User: A glycine lies on a helix of this Sulfitobacter cytochrome C, with lysines and an arginine around it. A nanobody is modelled against that patch.

Target sequence: MRGLACAAALAVGTTALAHSGVDDPVVMKRMVGMTDIAAHTKLLGRMAKGQDPFDAAAANAALDGIATEAARIPAQFSDRVLHPRSEALPVIWERFETFTARAEDLREIATEARGTVTEAPDLDRVMRRIGKSCSACHEAFRK

Starting nanobody: QVQLQESGGGLVQPGGSLRLSCAASGTDLSLFESGWYRQAPGKERELVASIFFDDDTKYAESVEGRFTISRDNVKNTLYLQMNSLKPEDTAMYYCRDLFILSWGQGTQVTVSS

Folding the sequences together gives this model.
């Protein structure tokens, strides 16, 4: 059982090095998770705009990555921890049920889109839904 | 490294016009949502206008009909055309990439006689 999980560790290690100025493991996990979502979203956006060649398998894997990371957001924010280098607002914990509902909306959007992207035009509607979801959450809960 | 550089601010009389520019590097403003925010002294930063992946736009009620946001994807530059300026529009104006949540350093707009 233990030897089957080795491939996943490499991606996490690379992301962690990008945040070396943050020494709180709770805050670091949040920032790494958001960085991973952003990377997946960027990949989808570049394909949608024709900046990278369309690849249906890569697009659907990026959507799976977004859904996976979005599912972790409620647990990652369950402790009220703030850091000067984090842009998270204290209102997250005043309105935690709304916060987690926004994270679940993103997870559902990505999950419903996964497997439905077969050609580049499919990405326009997917990107609009993802973008509106991210914007709504960030406007309420980030600086 | 992401850099957002605002320009085009200045002193203008009421009823005048200004065009703000935000040149971006290290990020592609076309991939997501980009926007202009402003902060008057002693007030919180507020959204002025934003433009989405698909060029859909959103405006604060206080500026709708007077301000126009646009984006040049070739130059990777965000614009804010500000017409019919009022003293209440006086603020530091910031460009923001809402994908990576970066801020520029701001450009001052002052509307006074």
């Amino acid at each position: 059982m233990r030897g089957l999980a080795c491939a996943a560790a490499l991606a996490v290690g690379t992301t962690a090095l990008a945040h070396s100025g943050v020494d709180d493991p709770v805050v670091m996990k949040r920032m790494v998770g958001m960085t991973d979502i952003a990377a997946h979203t960027k990949l989808l956006g570049r394909m949608a705009k024709g900046q990278d060649p369309f690849d249906a398998a890569a697009a659907n894997a990026a959507l799976d990555g977004i859904a996976t990371e979005a599912a972790r957001i409620p647990a990652q924010f369950s402790d009220r921890v703030l850091h000067p280098r984090s842009e998270a607002l204290p209102v997250i914990w005043e309105r935690f049920e709304t916060f987690t509902a926004r994270a679940e909306d993103l997870r559902e959007i990505a999950t419903e889109a996964r497997g439905t992207v077969t050609e580049a035009p499919d990405l326009d509607r997917v990107m609009r839904r993802i973008g509106k979801s991210c914007s709504a959450c960030h406007e309420a809960f980030r600086k | 490294q992401v850099q957002l550089q605002e320009s085009g601010g200045g002193l203008v009389q009421p009823g005048g016009s200004l065009r703000l520019s935000c040149a971006a590097s290290g990020t592609d403003l076309s991939l997501f949502e980009s926007g202009w925010y402003r902060q008057a002294p002693g007030k919180e930063r507020e959204l002025v206008a934003s433009i989405f992946f698909d060029d859909d736009t959103k405006y604060a009620e206080s500026v709708e009909g007077r301000f126009t946001i646009s984006r040049d994807n070739v130059k990777n530059t965000l614009y804010l055309q500000m017409n019919s300026l009022k003293p209440e529009d006086t603020a530091m104006y910031y460009c923001r990439d809402l994908f990576i949540l970066s801020w520029g350093q701001g450009t001052q707009v002052t509307v006074s006689s």

How do they meet?

Model: The binder's L31, in CDR1, and F53, in CDR2, rest against that glycine, the target's G45, while CDR3 reaches toward the target's C-terminal R142 and K143. Numbering is sequential along each chain. All structures and outcomes here come from computation, with nothing measured experimentally. Each step alters the best binder so far, called the parent.

User: What does K58H do in CDR2?

Model: It is predicted to weaken binding. The lysine forms a salt bridge with the target's E139, and with histidine no reliable pose emerges. Being shorter and mostly neutral, histidine probably cannot replace that pairing. The starting design remains the parent.

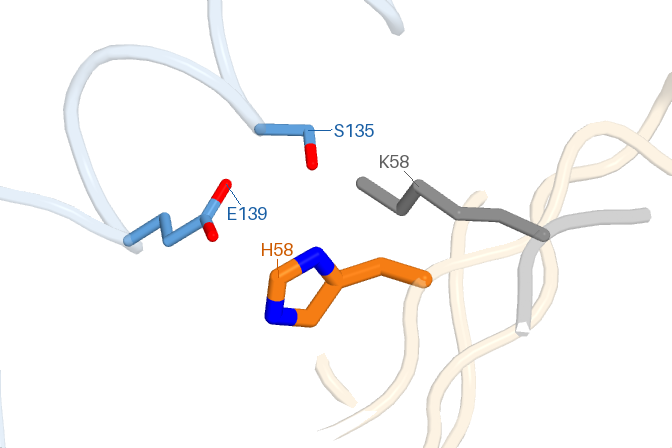
K58H beside the target's S135 and E139, with the old side chain gray, the new one orange and target residues blue. The close-ups each come from a single predicted structure, whose polar contacts are dashed; the text follows the consensus of the predictions, so the two can differ.

User: What about S30E in CDR1 with L101G in CDR3?

Model: Predicted affinity is higher, and both swaps carry forward. S30 only grazes the target's K49 and Q51, whereas the longer glutamate lies against K49 and hydrogen-bonds to Q51. G101 gives up leucine's packing on the target's R142. Elsewhere, hydrogen bonds form with the target's H138, E139 and R142, while the binder's K58 and R96 lose their salt bridges. Neither swap can take sole credit.

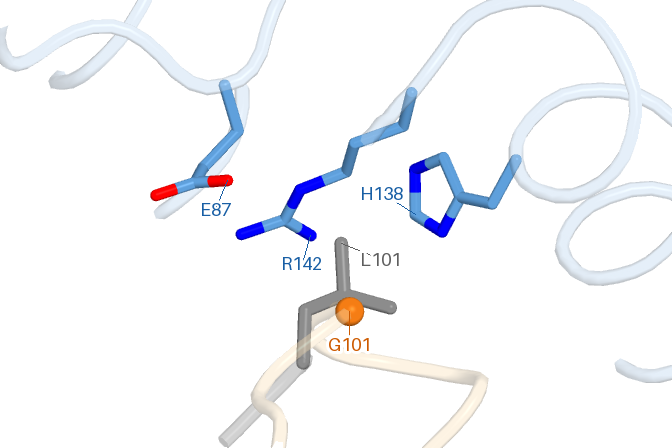
L101G with the target's E87, H138 and R142.

User: And R96M in CDR3?

Model: It is predicted to be tolerated, with essentially no change, so the parent stays. Methionine loses arginine's hydrogen bonds to the backbone of the target's R142 and K143. However, the binder's K58 regains its salt bridge and L98 bonds to R142 through its backbone, which may compensate.

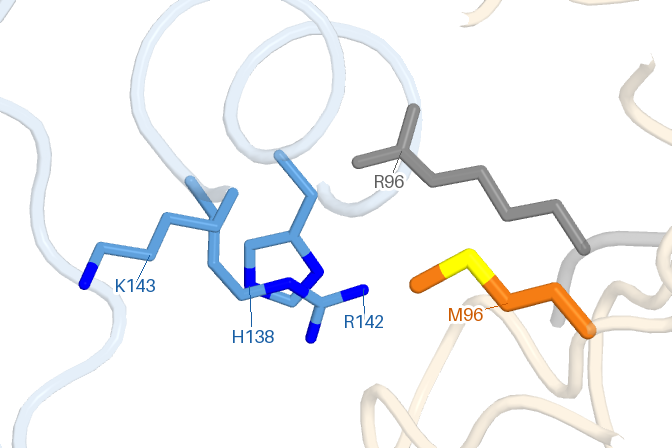
R96M near the target's H138, R142 and K143.

User: How does G26Y in CDR1 fare with F52W in CDR2?

Model: The pair is predicted to be severely damaging and is dropped. G26 has no lasting target contact, F52 rests on the target's K132, and the variant has no dependable pose. Tryptophan may crowd that helix, or the loop may need glycine's flexibility.

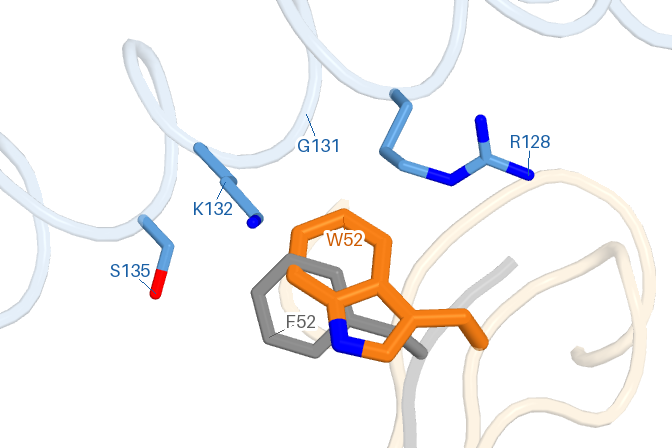
F52W among the target's R128, G131, K132 and S135.

User: What happens with L31E and F32W, both in CDR1?

Model: Predicted affinity is far lower. In the parent, L31 lies on the target's G45, R46 and K49, and F32 on T41 and K42. The variant cannot be placed with confidence. Despite the positive charges nearby, glutamate may be a poor cover for glycine and the nonpolar stems of those side chains. The larger ring could equally be responsible.

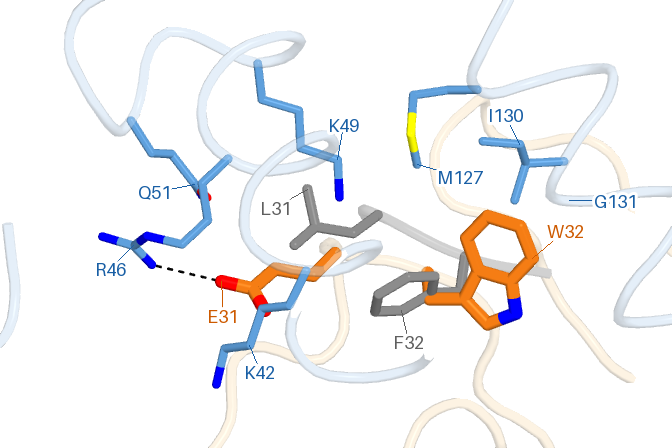
L31E and F32W with target residues including K42, R46, K49 and M127.

User: And E30D in CDR1 with F53D in CDR2?

Model: Together they are predicted to weaken binding greatly, leaving no trustworthy pose. F53 covers the target's A48, K49 and M127 and makes a backbone hydrogen bond to K49. Aspartate would put charge on that largely nonpolar surface, and the shorter D30 might fall short of the target's Q51.

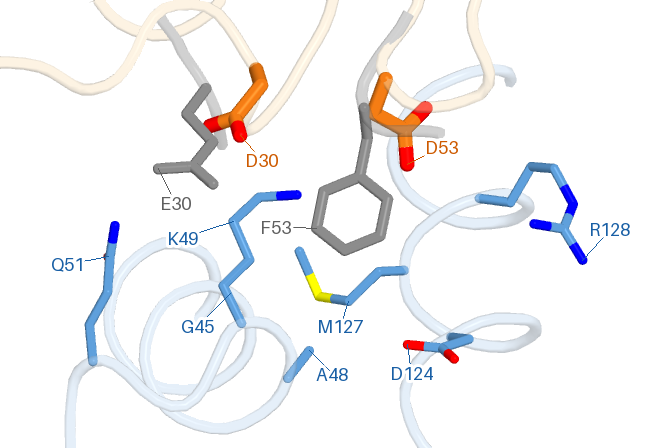
F53D and E30D with target residues including A48, K49, Q51 and M127.

User: What does L31W do by itself?

Model: This swap is predicted to be highly damaging. Leucine's fit against the target's G45, R46 and K49 gives way to an uncertain pose. Glycine lets a partner come close to the helix, and tryptophan is probably too bulky for so close an approach.

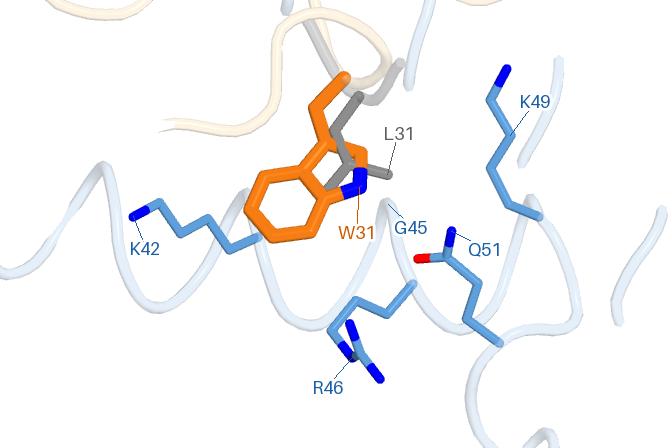
L31W facing the target's K42, G45, R46 and K49.

User: And L31W combined with E30N?

Model: Predicted affinity is again much lower than the parent's, with no credible pose. Asparagine shortens and neutralizes the side chain that meets the target's K49 and Q51. Since L31W alone is enough for such a loss, this says little about asparagine.

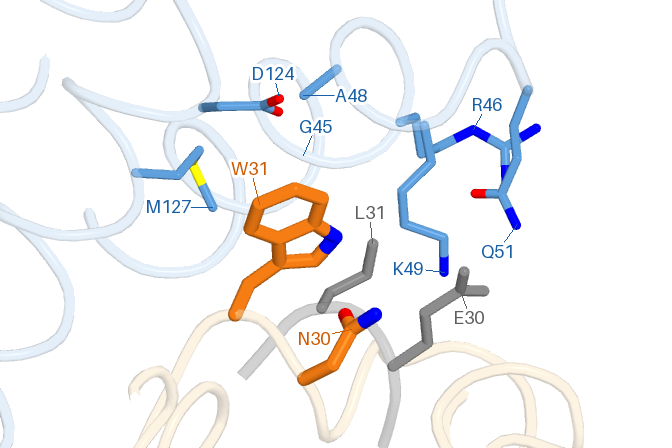
L31W and E30N near the target's G45, R46, K49 and Q51.

User: What about F99Y and I100L in CDR3?

Model: These swaps are predicted to be advantageous, and the variant becomes the parent. F99 lies against the target's A38, T41 and C134, with a backbone bond to H138, whereas tyrosine settles on A38 and K42. L100 merely brushes the target's R142, losing isoleucine's backbone bond. Meanwhile the binder's F53 gains packing on the target's G45, and F52 and K58 engage its S135. Tyrosine's hydroxyl may favor a more polar spot, letting CDR2 sit more snugly, though the swaps are not separated here.

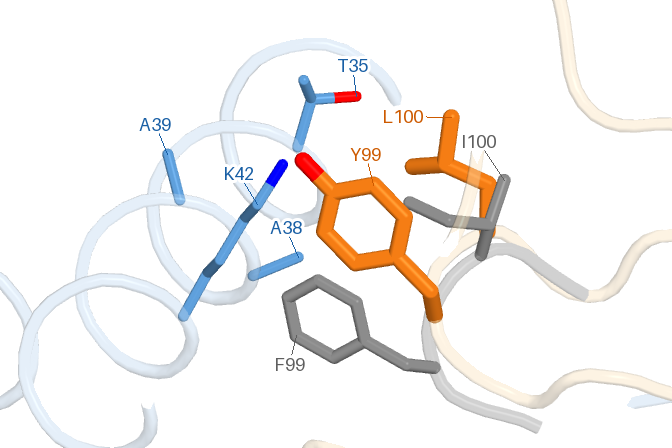
F99Y and I100L, with the old binder laid onto the new pose, near the target's T35, A38, A39 and K42.

User: How does K58L fare?

Model: It is predicted to weaken binding sharply, and no convincing pose remains. K58 now hydrogen-bonds to the target's S135 as well as pairing with E139, and leucine's side chain can do neither. Together with K58H, this suggests a need for a long, positive side chain.

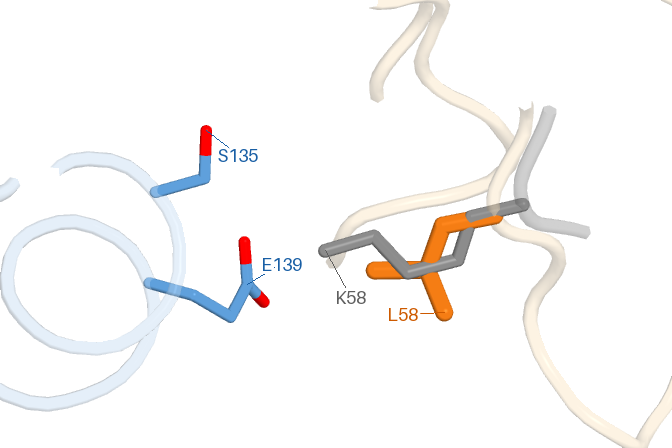
K58L beside the target's S135 and E139.

User: And L98G in CDR3?

Model: This one is predicted to strengthen binding and joins the parent. Leucine scarcely reaches the target's R142, and glycine makes no steady contact, so the contacts do not explain the gain. Glycine may let the loop bend more comfortably.

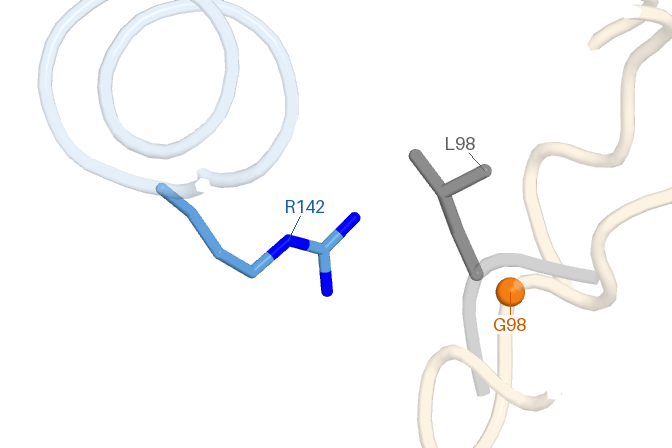
L98G near the target's R142.

User: What comes of F32L in CDR1 with G101R in CDR3?

Model: Predicted affinity drops steeply, and the pose becomes unreliable. Leucine removes the ring that rests on the target's T41 and K42. Arginine adds bulk and positive charge where glycine just skims the target's E87 and R142. Lost packing, crowding or repulsion from R142 could each contribute.

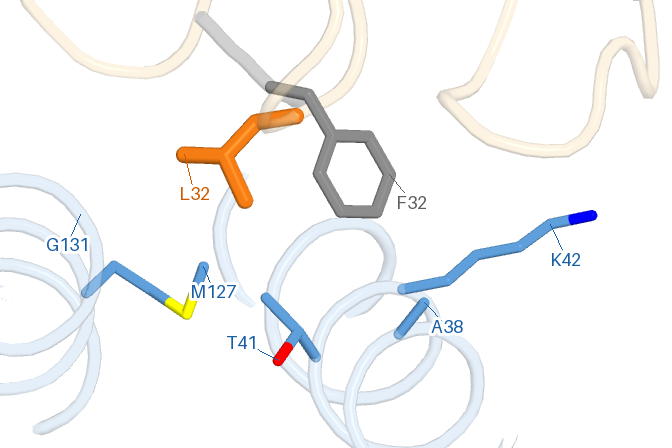
F32L among the target's A38, T41, K42, M127 and G131.

User: What about L31V with Y99L?

Model: The combination is predicted to be very damaging, although similar contacts persist. V31 still meets the target's G45 and R46, and L99 meets A38 and K42, adding T41. The binder's D28 trades the target's Q51 for a salt bridge with R46, its F32 moves off K42 toward G131 and C134, and its F52 leaves S135. The smaller side chains may fill the interface less well and unsettle their neighbors.

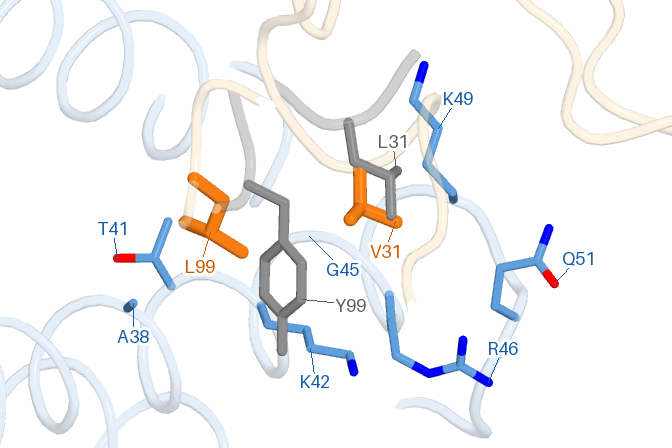
L31V and Y99L with target residues including A38, K42, G45 and R46.

User: And R96I with Y99F?

Model: They are predicted to weaken binding considerably. In this parent, R96 forms a salt bridge with the target's E87 and a hydrogen bond to the backbone of K143, despite the like charge of R142 nearby. Isoleucine loses both, while F99 keeps tyrosine's packing on the target's A38 and K42. R96M is tolerated in an earlier parent lacking that bridge, so arginine may matter more now, but the missing hydroxyl could also count.

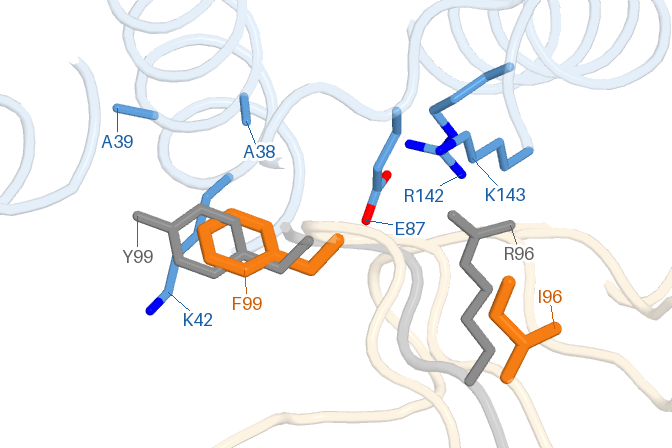
Y99F and R96I with target residues including A38, K42, E87 and K143.

User: What does G98L do alongside Y99F?

Model: Predicted affinity is much lower, and the pose shifts. F99 returns to the target's T41 and C134, and CDR3 regains backbone bonds to H138 and R142. But the binder's F53 loses its packing on the target's G45, F52 and K58 let go of S135, and framework R71 nears the like-charged target K49. This suggests that the CDR3 bonds come at the cost of a more valuable CDR2 fit.

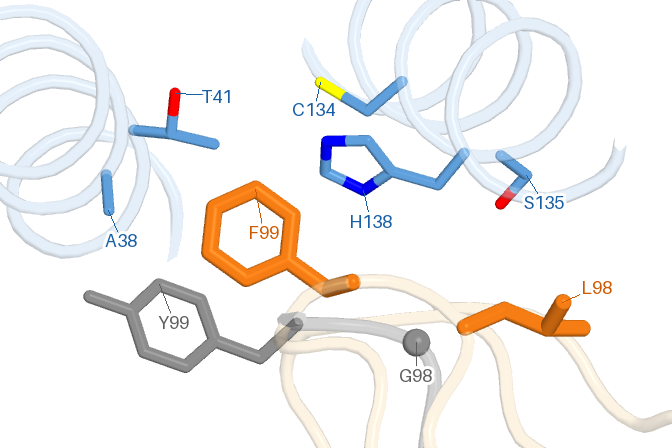
Y99F and G98L, with the old binder laid onto the new pose, near the target's A38, T41, C134, S135 and H138.

User: And F32Y with R96L?

Model: This pairing is predicted to be strongly damaging, with no secure pose. Tyrosine adds a hydroxyl to the ring lying on the target's T41 and K42, where room may be scarce. Leucine cannot make arginine's bonds to the target's E87 and K143. Either could account for the loss.

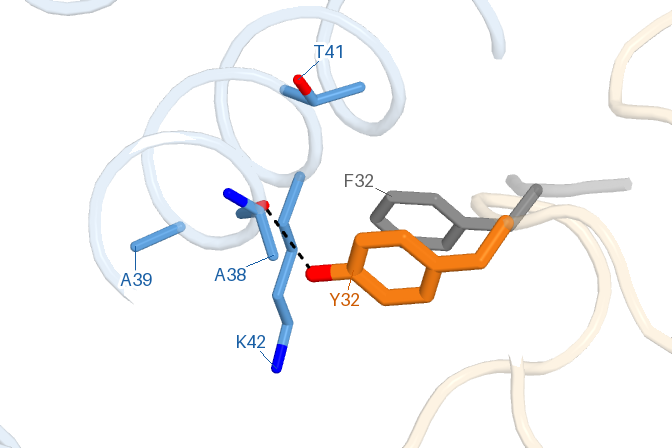
F32Y beside the target's A38, A39, T41 and K42.

User: Which design comes out best overall?

Model: It is the one carrying S30E, L98G, F99Y, I100L and L101G. Its modelled interface is confident, and its predicted affinity is far higher than the starting design's.

Final nanobody: QVQLQESGGGLVQPGGSLRLSCAASGTDLELFESGWYRQAPGKERELVASIFFDDDTKYAESVEGRFTISRDNVKNTLYLQMNSLKPEDTAMYYCRDGYLGSWGQGTQVTVSS

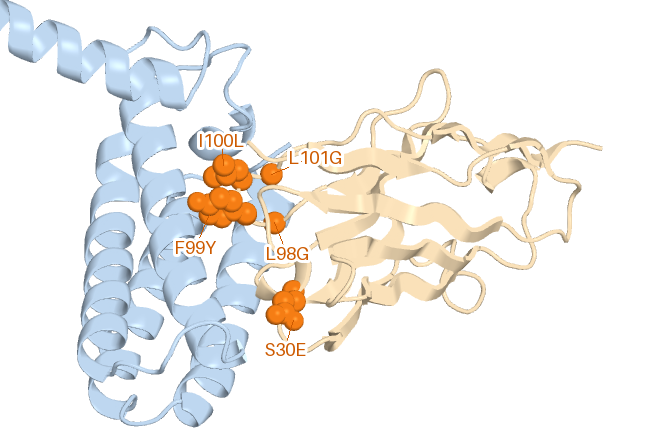
The whole final complex, with the target pale blue, the binder pale orange and side chains that differ from the start as orange spheres.

User: So what does this target want from a binder?

Model: The predictions favor close nonpolar packing along the target's helix from A38 to K49. That means a medium-sized leucine at binder position 31 over G45, phenylalanines at 32 and 53, and tyrosine at 99 against A38 and K42. Around this core they favor long, charged side chains on the binder: E30 reaching the target's K49 and Q51, K58 reaching S135 and E139, and R96 reaching E87. In CDR3, glycine suits position 98 and apparently 101.

The evidence is firmest for K58, L31 and G98, which are examined singly, while most other preferences rest on paired swaps. The predictions argue against tryptophan at 31 and against removing the charge at 58. More tentatively, they disfavor acids at 31 or 53, resizing the ring at 32, and extra CDR3 bonds that loosen CDR2's hold on the target.